# Minibinder edits against the RibT protein

The target was RibT, a protein from Lactobacillaceae, possibly represented here by a single domain.

Target sequence: MLIKYSNDNRKVAMGFLSYISDLKELSNLEREIDLFENDDTRQLYLWKSEFADYAGVVAISIESNCIYIEYFSLNPSFRSQSNEFLIYDELKAIYPDKIILGNRKLVNSIRDWEKQKLLIDNEEVETD

The site was a patch of strands bordered by helices and loops, with a mix of hydrophobic and charged side chains. The binder, 64 residues long, faced it with two helices joined by a loop.

Starting design: GEDEEDDRAEREIRGRRIAAILSMLKKEFRRYRRGDGNSYQRYREKQRFLFLLSLIIDYISDAQ

Every structure and effect described here came from computational prediction, not measurement. Each design made one edit to the binder and was compared with the best design so far, initially the starting one.

## Helix 1 and the connecting loop

The first design made the edit K27Q in helix 1, where lysine had packed against target E63 and formed a salt bridge with it. The substitution was predicted to be about neutral for affinity and was not kept. Glutamine still lay against E63 without the charge pairing, which suggested that the salt bridge contributed little.

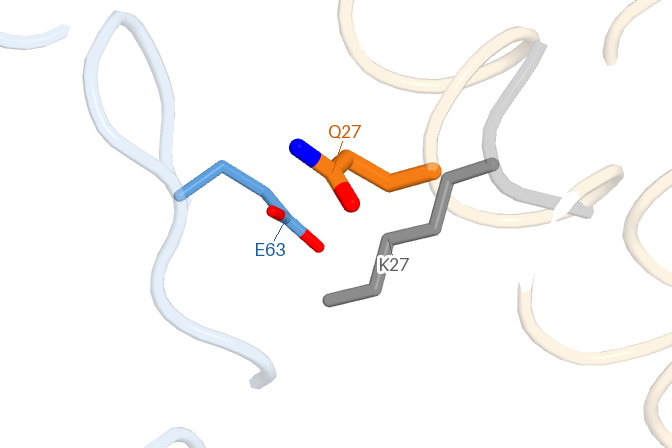
K27Q beside target E63, with the old side chain in gray, the new one in orange and the target's residues in blue. These views use one predicted model apiece and draw its polar contacts as dashes; only those that persist from model to model count as bonds in the text.

A20F replaced a helix 1 alanine that rested on target C66. Predicted binding moved downward, and the edit was dropped. The binder could not be placed reliably, so there were no new contacts to read, but a phenyl ring may have been too large for the space.

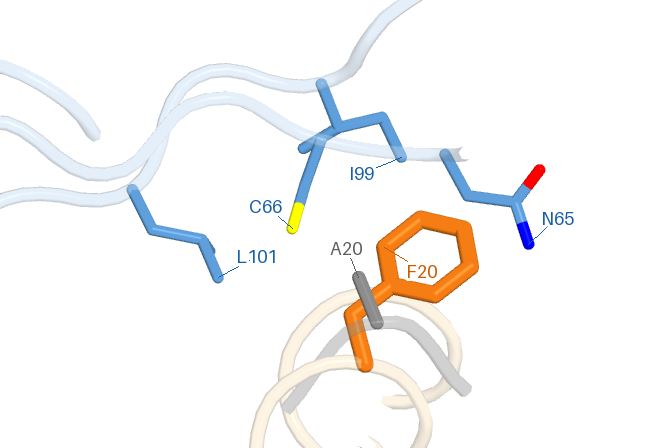
A20F with target N65, C66, I99 and L101.

N38Q lengthened a loop asparagine that only grazed target R31. As a result, computed affinity decreased, and asparagine stayed. The model settled on no dependable arrangement, and the slight original contact did not explain the loss.

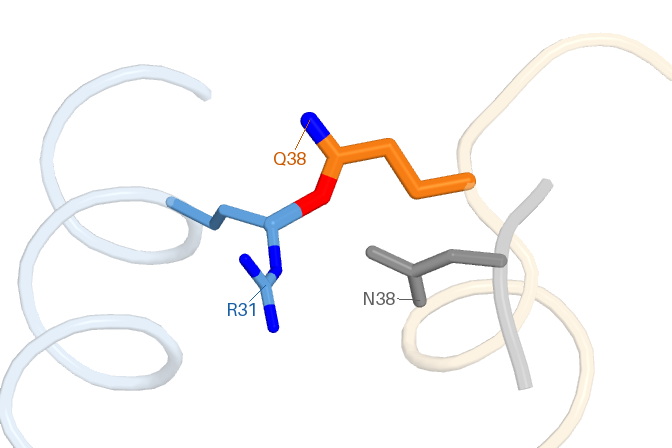
N38Q near target R31.

A20Y put tyrosine in place of the alanine on target C66. With it, the complex was predicted to be weaker, and the edit was set aside. The binder's placement was again uncertain. The added hydroxyl apparently did nothing to make a ring fit.

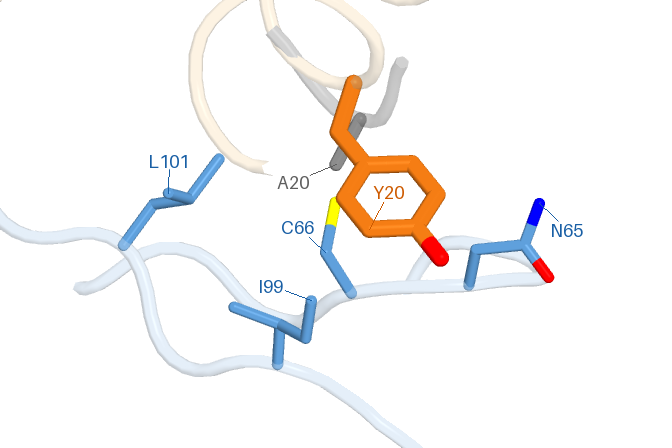
A20Y with target N65, C66, I99 and L101.

R16V removed a helix 1 arginine that packed on target I99, hydrogen-bonded to the backbone of target D97 and sat near the like charge of target K92. The variant was predicted to bind worse and was discarded. No trustworthy complex emerged. Valine, short and branched at its β-carbon, may have reached I99 poorly or unsettled the helix.

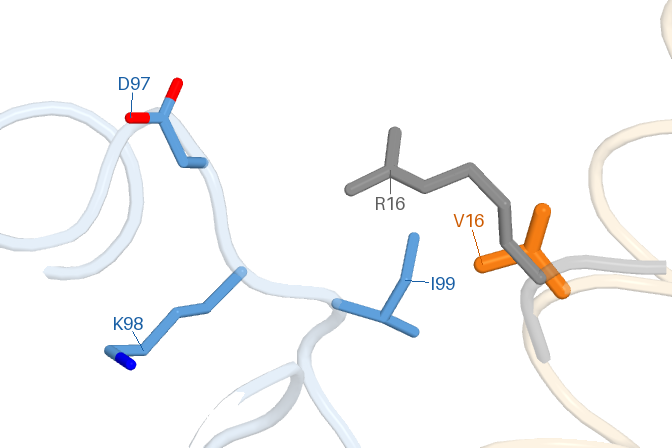
R16V with target D97, K98 and I99.

I13L changed a helix 1 isoleucine that lay against target L118. For this variant, the interface was predicted to bind better, and it became the best design so far. Leucine kept the L118 contact and also packed on target E114. Branching farther from the backbone probably improved its reach, and leucine generally suits helices better.

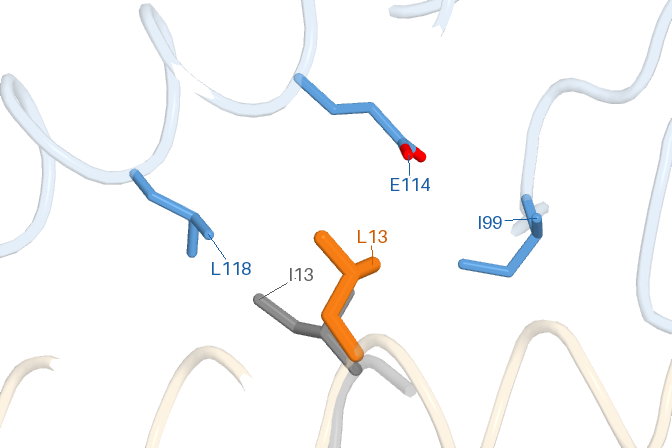
I13L with target I99, E114 and L118.

## Around the target's acidic strand residues

R44K altered a helix 2 arginine that, in the I13L design, formed a salt bridge with target E70 and both packed on and hydrogen-bonded to target Y71. The substitution reduced predicted affinity and was not kept. Lysine only brushed target D22 and Y71, and binder Y40 lost its own hydrogen bond to Y71. Positive charge alone seemed insufficient, perhaps because arginine's broad guanidinium group could engage two neighbors at once.

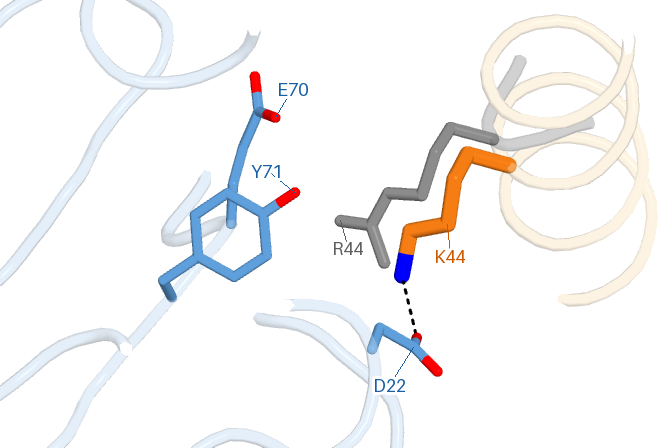
R44K with target D22, E70 and Y71.

K27L returned to the lysine paired with target E63. Predicted binding moved upward, and this design, carrying I13L and K27L, became the best so far. Leucine packed on target T41 as well as E63. Nearby, binder S23 and the backbone of binder A19 gained hydrogen bonds to target N65, and binder M24 reached target S61, although some contacts earlier in the helix were lost. Since glutamine had shed the charge without benefit, the gain likely came from hydrophobic packing and a reseating of the helix.

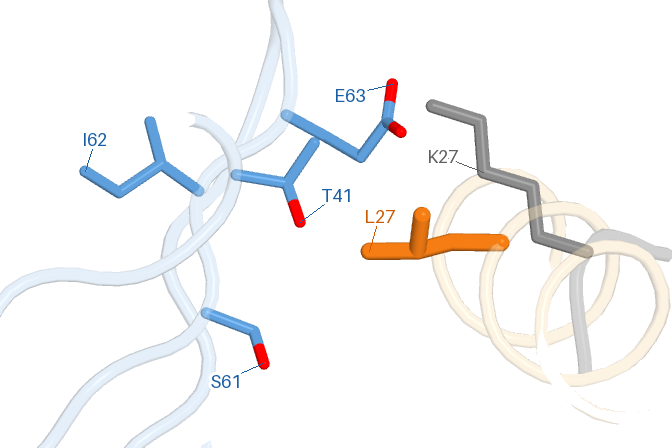
K27L with target T41, S61, I62 and E63.

## Helix 1 near target I99 and L118

R16L replaced the arginine that now packed on target I99, still close to target K92. Computed affinity held about level, so arginine stayed. Leucine preserved the I99 contact and removed the like-charge pairing. Taken with valine's result on an earlier design, this suggested that length or helix compatibility mattered more here than charge.

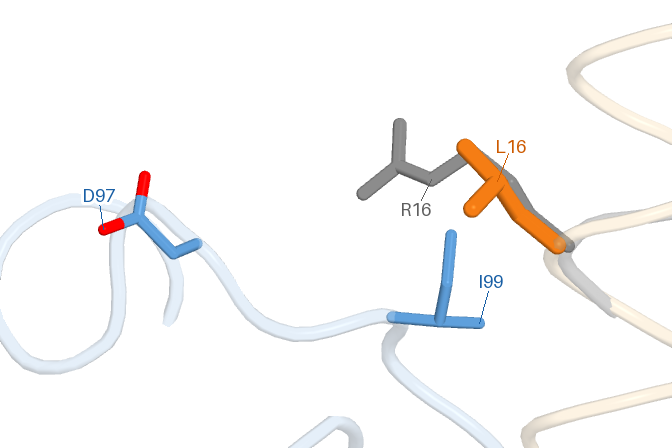
R16L with target D97 and I99.

A9G trimmed a helix 1 alanine that had no consistent contact with the target. The modelled complex was essentially no different in strength, and the edit was not carried forward. Glycine came only marginally into contact with target L118, consistent with a peripheral position.

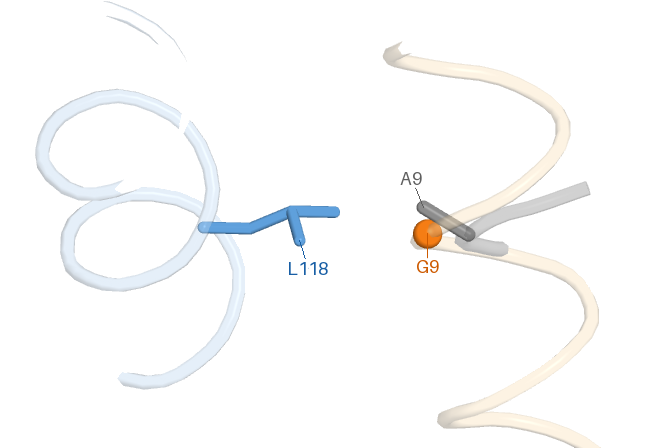
A9G near target L118.

A20Y was tried again, now in a design where the alanine touched target C66, I99 and L101. The variant was predicted to bind far worse and was dropped. Tyrosine packed on target N65, C66 and I99 but not L101. Both hydrogen bonds to N65 disappeared, as did the packing of binder R16 on I99. The ring seemed to wedge the helix out of position.

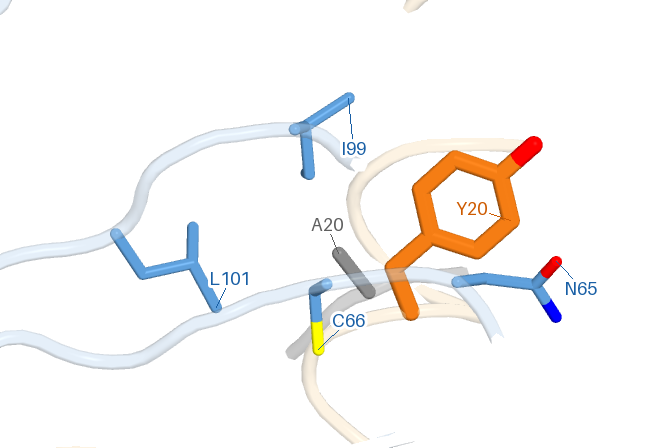
A20Y with target N65, C66, I99 and L101.

## The target's helical flank and strand face

Y40R exchanged a helix 2 tyrosine that packed on target D22, L23, N28 and E32 and hydrogen-bonded to target Y71. For this variant, predicted binding was about the same, and tyrosine was retained. Arginine packed only on N28, but binder R44 gained a hydrogen bond to N28 and a salt bridge with E32. These polar contacts may have offset the lost packing.

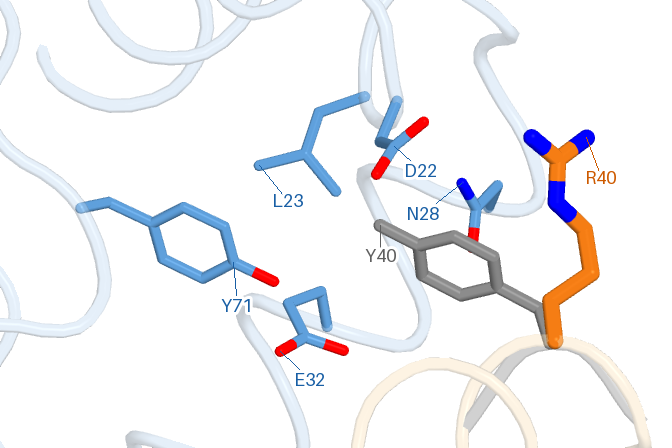
Y40R with target D22, L23, N28, E32 and Y71.

A20I gave a branched aliphatic side chain to the position nestled against target C66, I99 and L101. The substitution sharply reduced predicted affinity and was discarded. The binder had no reliable placement. With both aromatic residues also disfavored, bulk was the likeliest common cause.

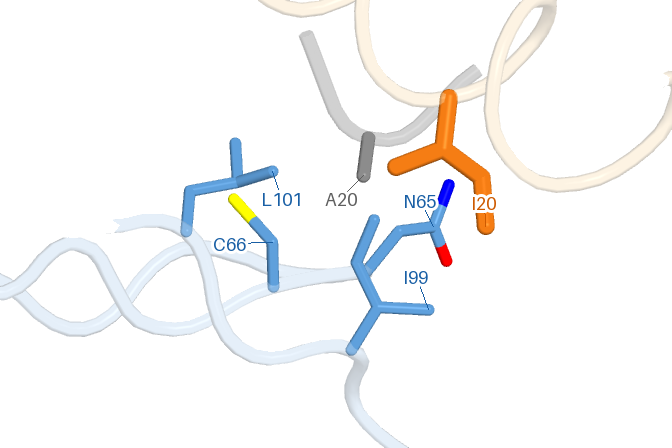
A20I with target N65, C66, I99 and L101.

R31M replaced the binder's helix 1 arginine that hydrogen-bonded to target T41 and S61 and packed on target R42, despite their like charges. Predicted binding moved steeply downward, and arginine stayed. Methionine made only glancing contact with R42. The hydrogen bonds to N65 were lost too, along with binder M24's contact with S61. The arginine's hydrogen bonds probably anchored this end of the helix and outweighed any repulsion.

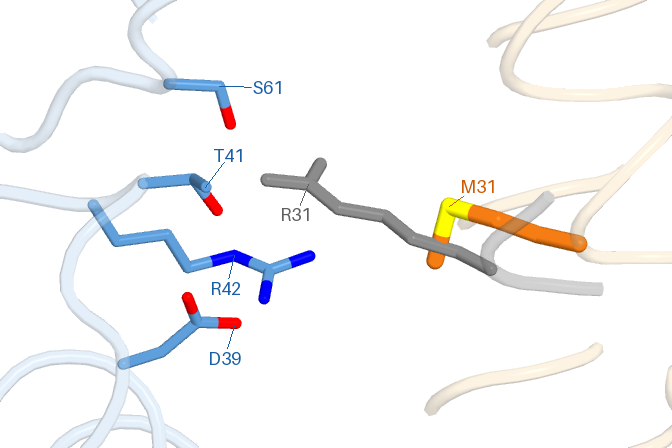
R31M with target D39, T41, R42 and S61.

## Charge pairs with target E114 and E70

R17K changed a helix 1 arginine that formed a salt bridge with target E114. As a result, computed affinity increased, and the edit joined I13L and K27L in the best design so far. Lysine kept the salt bridge and also packed against E114. Its slimmer chain may have fitted more closely alongside the glutamate.

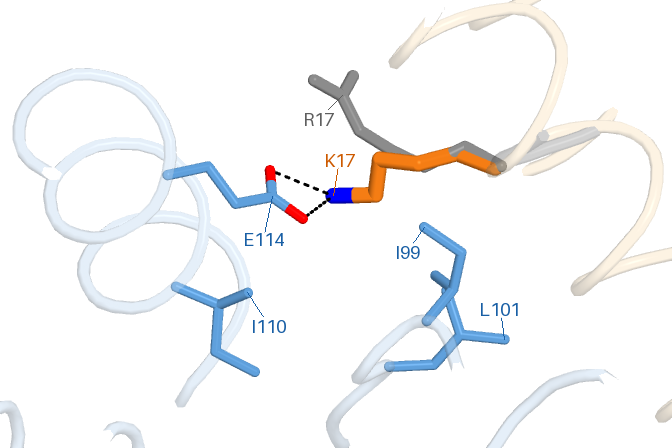
R17K with target I99, L101, I110 and E114.

R48H altered a helix 2 arginine that packed on target Y68 and E70, formed a salt bridge with E70 and lay near target R42. With histidine, the complex was predicted to be weaker, and the edit was not kept. The shorter, mostly uncharged side chain retained both packing contacts but not the salt bridge, which apparently mattered more than relieving repulsion from R42.

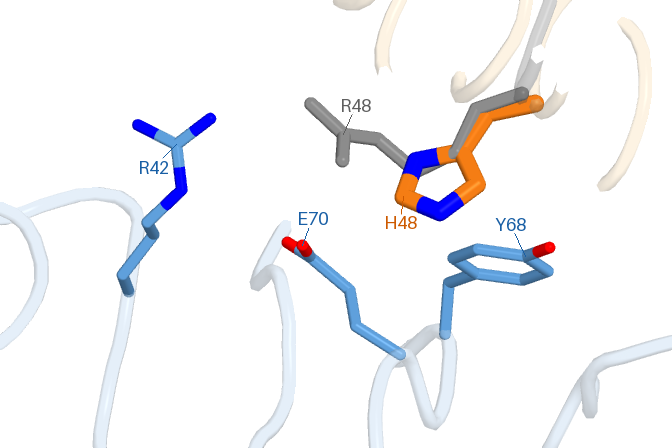
R48H with target R42, Y68 and E70.

## The whole interface

The best design overall carried I13L, R17K and K27L. It was predicted to bind far better than the starting design, and its interface was modelled with confidence.

Final design: GEDEEDDRAERELRGRKIAAILSMLKLEFRRYRRGDGNSYQRYREKQRFLFLLSLIIDYISDAQ

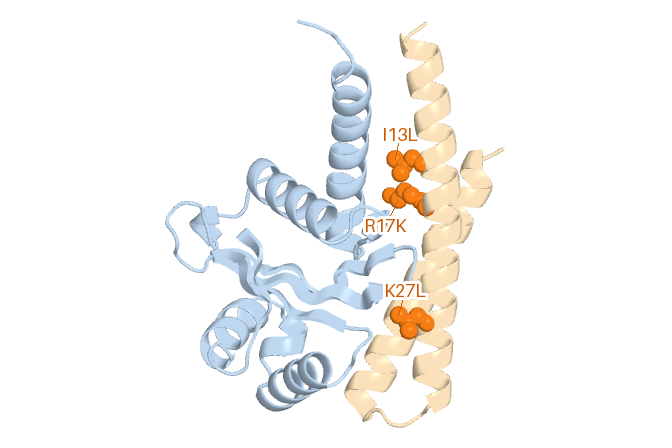
The final complex, with the target in pale blue, the binder in pale orange and the side chains that differ from the start as orange spheres.

The predictions favored a helix 1 seated close to the target's strands. That meant a small residue at binder position 20, where alanine fitted against target C66, I99 and L101. Leucine was favored at 13, beside target E114, and at 27, against target T41 and E63. Position 16, over target I99, accepted arginine or leucine. Binder I21, M24, F51 and L52 supplied further packing, on target L101 and around target Y68, but were never edited.

Polar preferences were specific to each position. The predictions favored lysine at binder 17 for target E114, arginine at 31 for target T41 and S61, and arginine at 48 for target E70. Arginine also outperformed lysine at 44, although it made no steady contact in the final model. Positions 9 and 40 tolerated the one replacement tried at each.

The predictions argued against bulk at binder position 20, valine at 16 and glutamine at 38. They also argued against giving up the hydrogen bonds of binder R31 or the salt bridge of binder R48 merely to remove a positive charge near target R42.